# Reading a Binder Interface, One Substitution at a Time

The target is a YhcH/YjgK/YiaL family protein from Spirochaetota, and the binder is a 90-residue helical minibinder. Everything said here about structure and binding is computed; none of it has been measured.

Target sequence: MIATNVKRIGRYKGLSPLLDKAIDWILAGGWEALSEGKHEIDGTSLYAIVQRYDSKPIEKCRFETHRNYIDIQMIVSGTEIMEAAEAGSLAVSEPYKPDVEFYSSPAAGGCCSFVCSKGDALVFFPEDAHRPCVAKDGKPEPIHKIVLKVEAV

Starting binder sequence: GEGERLVRRAIEALRRFFAENREIYEEFAFYMKSGAGYNPPYLFGRLRRVYPEAAEEFQRVEDEDEEVVRLFLSELEEALREIAEYYRRR

Backbone model:
Amino acid sequence: MIATNVKRIGRYKGLSPLLDKAIDWILAGGWEALSEGKHEIDGTSLYAIVQRYDSKPIEKCRFETHRNYIDIQMIVSGTEIMEAAEAGSLAVSEPYKPDVEFYSSPAAGGCCSFVCSKGDALVFFPEDAHRPCVAKDGKPEPIHKIVLKVEAV
Amino acid sequence: GEGERLVRRAIEALRRFFAENREIYEEFAFYMKSGAGYNPPYLFGRLRRVYPEAAEEFQRVEDEDEEVVRLFLSELEEALREIAEYYRRR
Repeated sequence: MIATNVKRIGRYKGLSPLLDKAIDWILAGGWEALSEGKHEIDGTSLYAIVQRYDSKPIEKCRFETHRNYIDIQMIVSGTEIMEAAEAGSLAVSEPYKPDVEFYSSPAAGGCCSFVCSKGDALVFFPEDAHRPCVAKDGKPEPIHKIVLKVEAV
Repeated sequence: GEGERLVRRAIEALRRFFAENREIYEEFAFYMKSGAGYNPPYLFGRLRRVYPEAAEEFQRVEDEDEEVVRLFLSELEEALREIAEYYRRR
């Protein structure tokens, strides 16, 4: 996984052509004004989902992976916790359904936790199990997020 | 139980709503197919905004325990498959 900022994400260009396209789109700016919902950037290979929701107590949030897409989750406003662990270190809790697989929570100290606020961007590859949307200090608040889906080869 | 009745009511409302609103149906069918719909905070928030007349029903389902929320997701998948067939005939 990569934990970075929308202003510095250009440092990670060179990993794949499609990821580079996603990074260029982020660097071009203007995405703060996009309406909620799906926005295609390159058909089904690269698209953005503009999300608005309230963060939730950790017990209502689950670890997940995606096999067909890389997630780039960017915070436009609000603060939430996103947690990450290598999927191979977690037990699968439900059968895979395209394109999501859920995992049991890790043992204490078995994941990394990130406080994510305006401008923070996290990149989750298919092997990166992640639990987003977690309320900071157990206090739900409004979140404005953009999730880019970058097709994985 | 009470959770099952909440899910059934919400899904009945959604079936009719999706059959009447093709573009919204396509959006949610895509979310479930891509995995994005398996994130309850996002899913329920989006449902409340696109279908405000049923927003309280969605909030009540979201406020239930994990078993009820999982049942809702399962029933939503089934409903979307049924609506897919409805639109295939048109």

In the predicted complex, the starting binder reaches the target through helices 2 to 5 and the loops between them. On helix 2, F30 lies against the target's K38 and Y47. In the next loop, Y38 rests on V100 and F102. Helix 3 brings P41 to Y53, K56 and C133, Y42 to I49 and Q51, and two arginines, R46 and R49, into salt bridges with the target's E36. R49 also hydrogen-bonds to the backbone of R52. Further along, the binder's E62 pairs with K56, E66 with R62, R70 with E94, and E77 with K97.

This design is the first reference. Each variant is compared with the current reference, and replaces it only if it is predicted to be better.

## E62Y

Would you estimate that E62Y, on binder helix 4, strengthens, weakens or preserves binding to the target?

Weakens it, by this estimate, and plainly; the reference stays. E62 forms a salt bridge with the target's K56, and its backbone hydrogen-bonds to K60. Y62 keeps no steady contact with the target. Tyrosine has no negative charge to offer a lysine, which probably accounts for at least part of the loss.

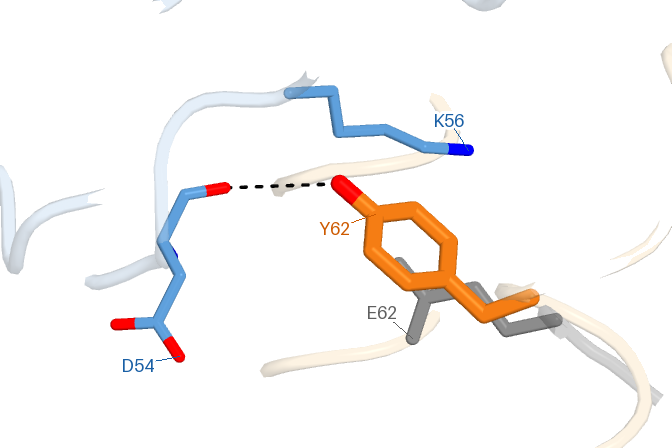
E62Y, with the old side chain in gray, the new one in orange and the target's D54 and K56 in blue. In every panel, a dashed line is a polar contact in that particular model; the text follows the consensus of the predictions, so the two can differ.

## F30W and E62L

Do F30W on helix 2 and E62L on helix 4, made together, leave the binder–target association less stable?

Yes, far less stable in the prediction, so the reference is unchanged. F30 had covered K38 and Y47, while E62 had paired with K56. With both replaced, the model no longer settles on a trustworthy placement for the binder, so there are no new contacts to interpret. Leucine, like tyrosine, cannot replace the charge at position 62, but the pair doesn't show how much of the damage belongs to tryptophan.

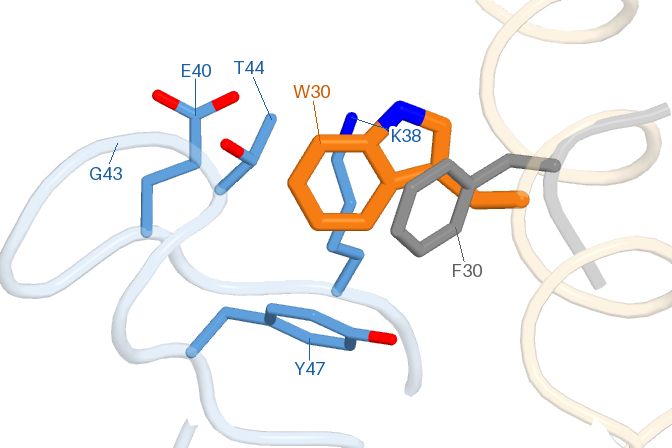
F30W, shown with the target's K38, E40, G43, T44 and Y47.

## R49K and D63Y

Say we engineer R49K into helix 3 and D63Y into helix 4. Gain, loss, or no real change in binding?

A loss, and a large one as predicted; the reference holds. R49 had a salt bridge with the target's E36 and also reached R52, including its backbone. K49 still touches E36 but loses the salt bridge and everything at R52. Y63 makes only slight contact with K56 and K60, and the neighboring E62 loses its backbone hydrogen bond to K60. Lysine keeps the positive charge but has fewer hydrogen-bonding groups than arginine, a likely contributor, though the two substitutions aren't separated.

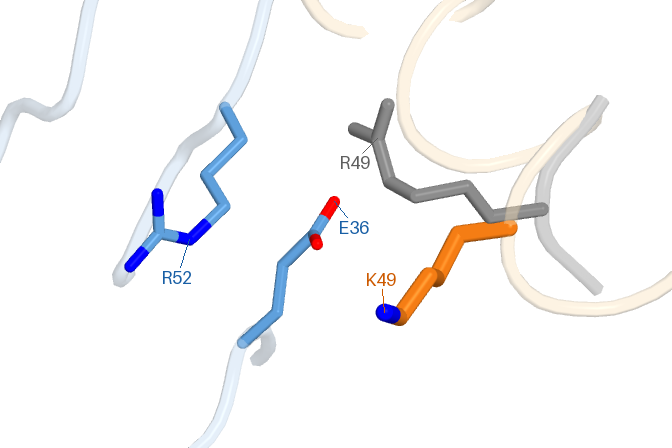
R49K, shown with the target's E36 and R52.

## E27L and Y42W

For binding to the target, is the variant with E27L on helix 2 and Y42W on helix 3 an upgrade or a downgrade?

A downgrade, by a plain margin in the prediction. The reference remains in place. Position 27 has no steady target contact before or after. W42 actually gains contacts: it keeps I49 and Q51, adds R52 and Y53, and hydrogen-bonds to E36. Meanwhile R49 loses its contacts with R52, and P41 loses C133. One inference is that the bulkier tryptophan disturbs its neighbors, so its own longer contact list doesn't pay off.

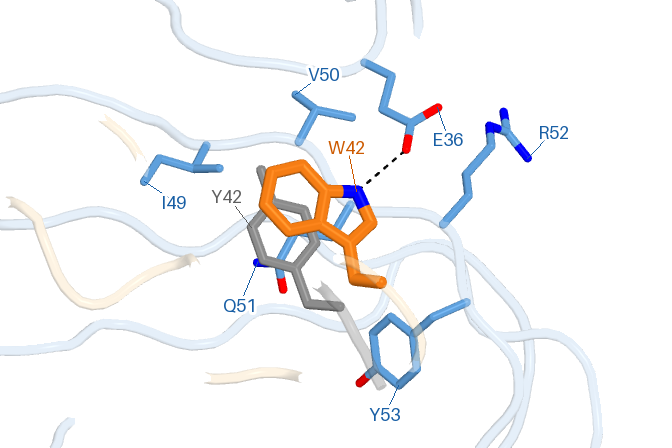
Y42W, shown with the target's E36, I49, V50, Q51, R52 and Y53.

## P41V

What is your best estimate for P41V, at the helix 3 position facing Y53, K56 and C133: stronger, weaker or unchanged binding?

Much stronger, by this estimate, and the variant becomes the new reference. Yet V41 touches the same three target residues as P41 did. The only other recorded change is that the binder's E66 now sits near the target's E94, a like-charge approach that would hardly help. The contacts don't explain the size of this gain.

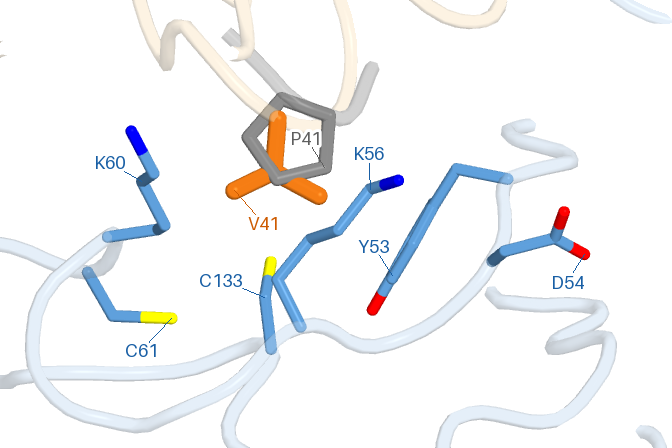
P41V, shown with the target's Y53, D54, K56, K60, C61 and C133.

## A36V

Does A36V, in the loop after helix 2, make the association less stable?

No, it is predicted to become plainly more stable, and this variant is now the reference. A36 only grazed the target's I49, whereas V36 rests firmly against it. Valine offers more nonpolar surface than alanine, and isoleucine is a nonpolar partner, so the better fit is a reasonable explanation.

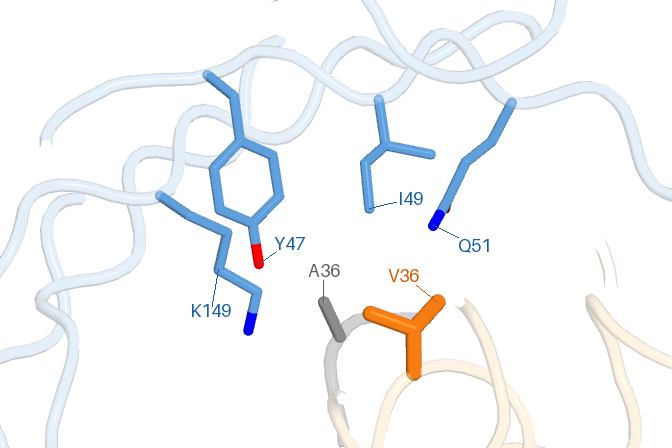
A36V, shown with the target's Y47, I49, Q51 and K149.

## Y31M

Say Y31M goes into helix 2. Gain, loss, or no real change in binding?

No real change is predicted, so the reference stays. Y31 brushes G37, K38 and I49 on the target, and M31 has no steady contact at all. Since the original contacts were slight, there was probably little to lose.

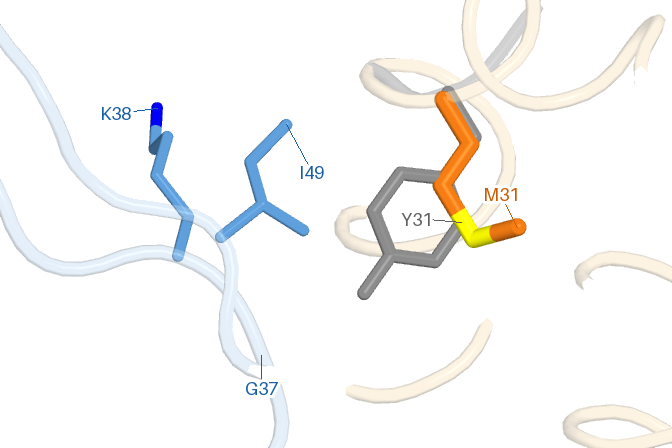
Y31M, shown with the target's G37, K38 and I49.

## F30M

Is the F30M variant, changed at the helix 2 position that covers K38 and Y47, an upgrade or a downgrade for binding?

A downgrade, and a severe one in the prediction; the reference is kept. M30 still lies against K38 but no longer against Y47. That is the only recorded difference, and it seems small beside so large a drop, so the contacts account for the result only in part.

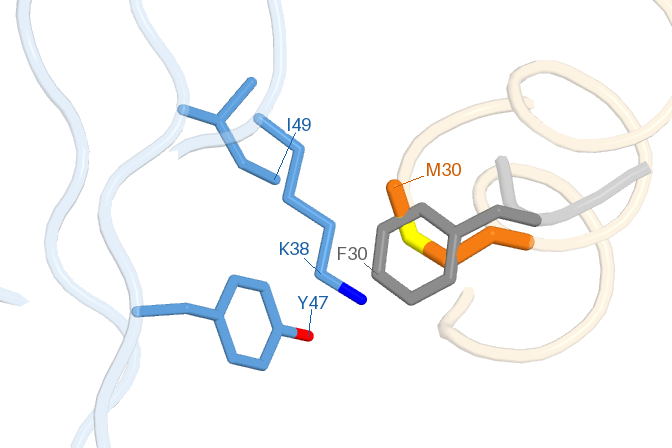
F30M, shown with the target's K38, Y47 and I49.

## Y31M and S74R

Now Y31M on helix 2 is joined by S74R on helix 5. Would you expect binding to be strengthened, weakened or preserved?

Preserved, by this estimate, and the reference doesn't change. M31 again gives up only slight contacts. Position 74 has no steady target contact as serine or as arginine, so its new charge appears to find no partner.

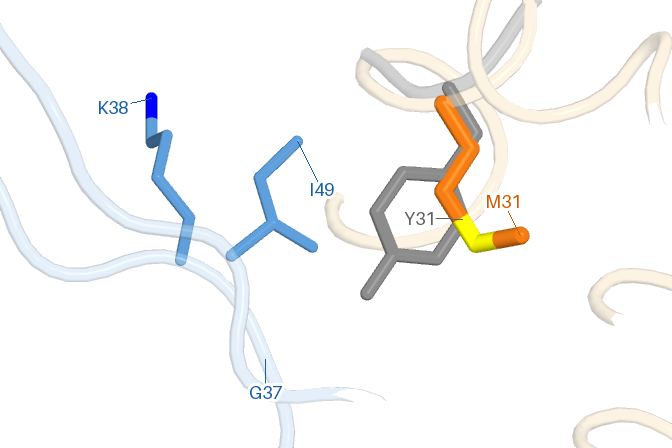
Y31M, from the variant that also carries S74R, shown with the target's G37, K38 and I49.

## V36I and R70Q

Do V36I in the loop and R70Q on helix 5 together make the association less stable?

No, stability is predicted to be about the same, and the reference stays. I36 keeps I49 and adds contact with K149. Q70, being uncharged, gives up the salt bridge with the target's E94 and only grazes E94 and R62. A small gain at one site may offset a small loss at the other, but the pair can't show that.

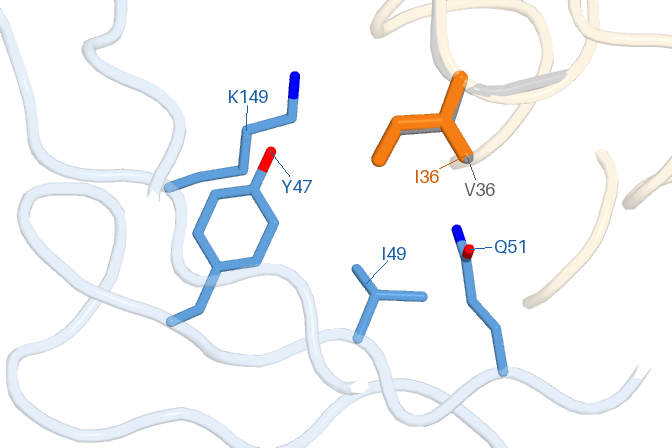
V36I, shown with the target's Y47, I49, Q51 and K149.

## F30V

Say we engineer F30V into helix 2. Gain, loss, or no real change?

No real change, as predicted, so the reference remains. V30, like M30, keeps K38 and loses Y47, so losing Y47 cannot by itself explain methionine's poor result. Here, though, Y31 settles on I49 and hydrogen-bonds to Q51, and N39 hydrogen-bonds to the target's E64, while S34 loses its backbone hydrogen bond with D99. The new contacts may compensate for what is lost.

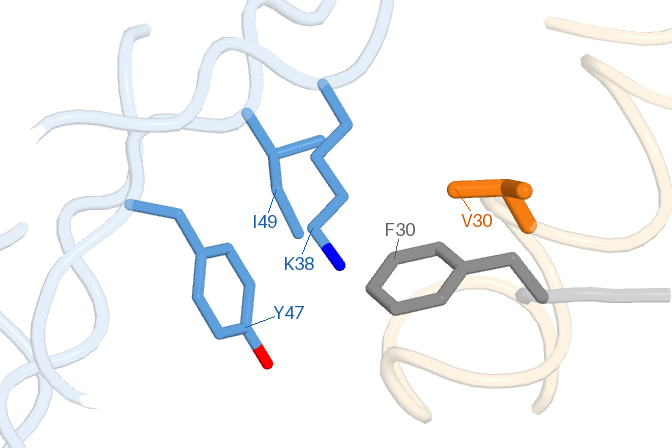
F30V, shown with the target's K38, Y47 and I49.

## V41A and Y42W

Is the variant with V41A and Y42W, side by side on helix 3, an upgrade or a downgrade for binding?

A downgrade, plainly, by prediction; the reference is retained. A41 still touches Y53, K56 and C133. W42 keeps I49 and Q51 and adds Y53 and a hydrogen bond to E36. Nearby, the binder's E64 loses its backbone hydrogen bond to K60. Alanine's smaller nonpolar surface may contribute, but the blame can't be divided between the two.

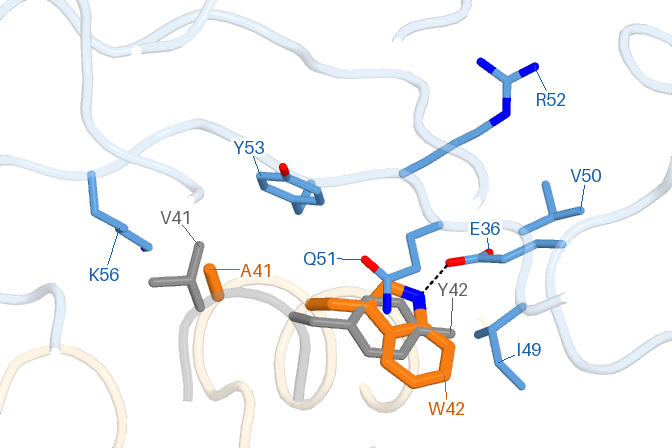
Y42W and V41A, shown with the target's E36, I49, V50, Q51, R52, Y53 and K56.

## S34Y and V41Y

What would you estimate for S34Y on helix 2 together with V41Y on helix 3: stronger, weaker or unchanged binding?

Far weaker, by this estimate, and the reference stands. S34 shares a backbone hydrogen bond with D99; Y34 loses it and lies against T44 and Y69 instead. Y41 gives up C133 but gains K60, including a hydrogen bond to its backbone. Elsewhere, Y38 loses K97 and R49 loses R52. Two much larger side chains probably force the surroundings to shift, though either could be the main cause.

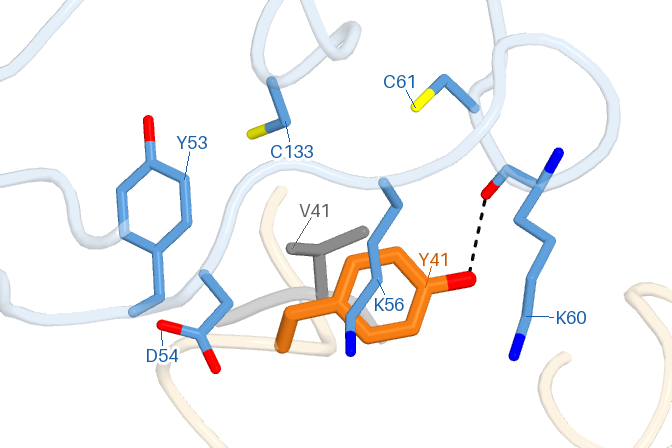
V41Y, shown with the target's Y53, D54, K56, K60, C61 and C133.

## R46N and D63Y

Do R46N on helix 3 and D63Y on helix 4 make the association less stable?

Yes, much less stable in the prediction, and the reference is unchanged. R46 holds a salt bridge with E36; N46, which has no charge, only grazes Q51. Y63 gains a hydrogen bond to K56, but the neighboring E62 loses its backbone hydrogen bond to K60. The missing charge opposite E36 is a likely factor, but D63Y may share the responsibility.

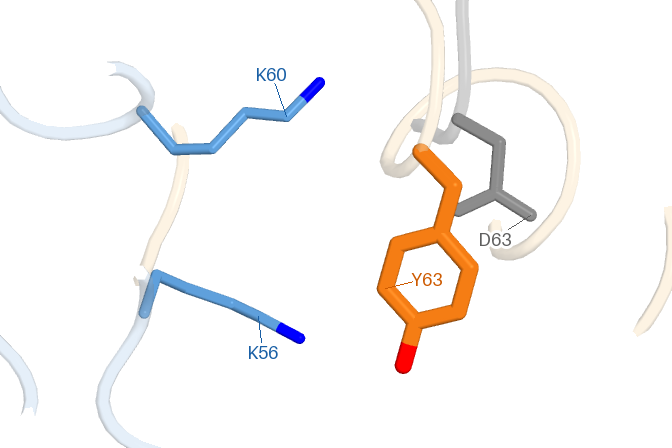
D63Y, shown with the target's K56 and K60.

## E66K

Say E66K goes into helix 5, where the binder faces both R62 and E94. Gain, loss, or no real change?

A plain loss, as predicted, so the reference stays. E66 has a salt bridge with the target's R62, although it also sits near the like-charged E94. K66 makes no steady contact with either. Reversing the charge removes the attraction to R62, the likeliest reason for the loss.

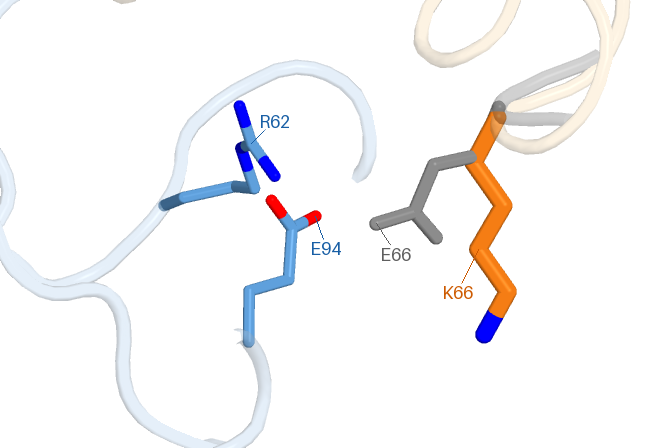
E66K, shown with the target's R62 and E94.

## Y42Q and E77P

Is the variant with Y42Q on helix 3 and E77P on helix 5 an upgrade or a downgrade?

An upgrade, by a plain margin in the prediction, and it becomes the reference. Q42 leaves I49, keeps Q51 with an added hydrogen bond, and touches Y53 and C133. P77 loses the salt bridge with K97, and E66 loses the one with R62. In return, Y31 now rests on I49 and N39 hydrogen-bonds to the target's E64. Polar glutamine suits polar Q51, which may help, but the pair leaves the credit undivided.

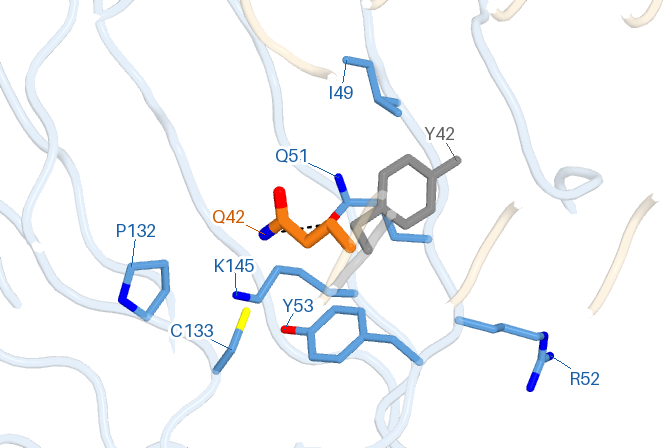
Y42Q, shown with the target's I49, Q51, R52, Y53, P132, C133 and K145.

## Y38H and N39H

Finally, would Y38H and N39H, neighbors in the loop before helix 3, strengthen, weaken or preserve binding?

Weaken it greatly, by this estimate; the reference is kept. Y38 covers K97, V100 and F102, but H38 keeps only V100. H39 trades a hydrogen bond to E64 for contacts with C61, E64, P132 and C133, plus a hydrogen bond to the backbone of R62. Histidine is smaller and more polar than tyrosine, which probably suits V100 and F102 less well, but the two substitutions aren't separated.

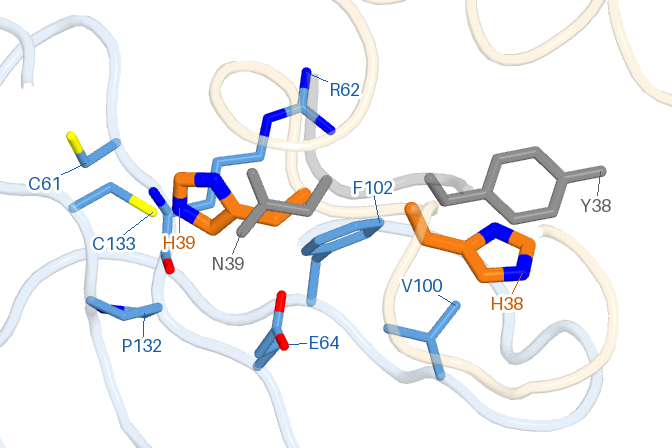
N39H and Y38H, shown with the target's C61, R62, E64, V100, F102, P132 and C133.

## The best design

The reference left standing is the Y42Q and E77P variant, which also carries P41V and A36V. It is predicted to bind far better than the starting design.

Final binder sequence: GEGERLVRRAIEALRRFFAENREIYEEFAFYMKSGVGYNPVQLFGRLRRVYPEAAEEFQRVEDEDEEVVRLFLSELPEALREIAEYYRRR

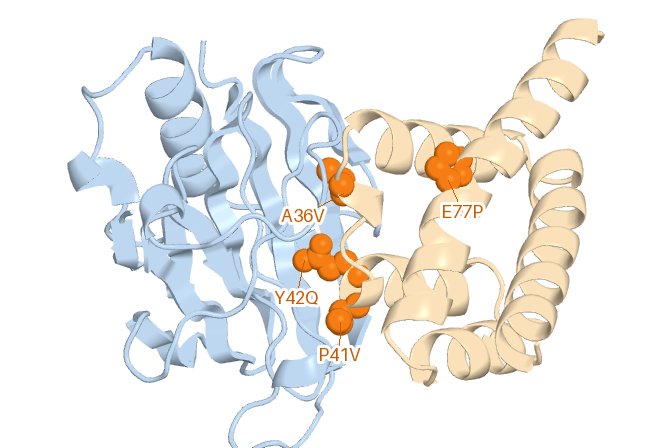
The whole final complex, with the target in pale blue, the binder in pale orange and the side chains that differ from the start as orange spheres.

## What this target wants from a binder

The predictions favor a compact nonpolar side chain at position 41, against Y53, K56 and C133. Valine far outdoes proline there, while alanine and tyrosine appear only in losing pairs. At position 36, beside I49, valine improves on alanine, and isoleucine holds level in a pair.

Charge matters around this core. Arginines at 46 and 49 answer the target's E36, and both variants that replaced one of them lost heavily, though each also carried D63Y, which is itself best treated with caution. A glutamate at 62 suits K56, and position 66 should not become lysine. Not every salt bridge looks essential: those made by R70 and E77 disappeared in variants that held level or improved, though always alongside another substitution.

At position 30, facing K38 and Y47, phenylalanine and valine are both predicted to serve, while methionine is a poor choice. At 42, glutamine came with a gain and tryptophan twice with a loss, always in company. Tyrosine at 38 and asparagine at 39 are best kept together, since changing both to histidine is predicted to be costly. Position 31 tolerated methionine while its contacts were slight, but its tyrosine touches I49 more firmly in the final design, so that freedom may no longer hold.

The broader lesson is that more contacts don't guarantee a better prediction. Tryptophan at 42 gained several and still lost, while valine at 41 gained none of its own and won by a wide margin.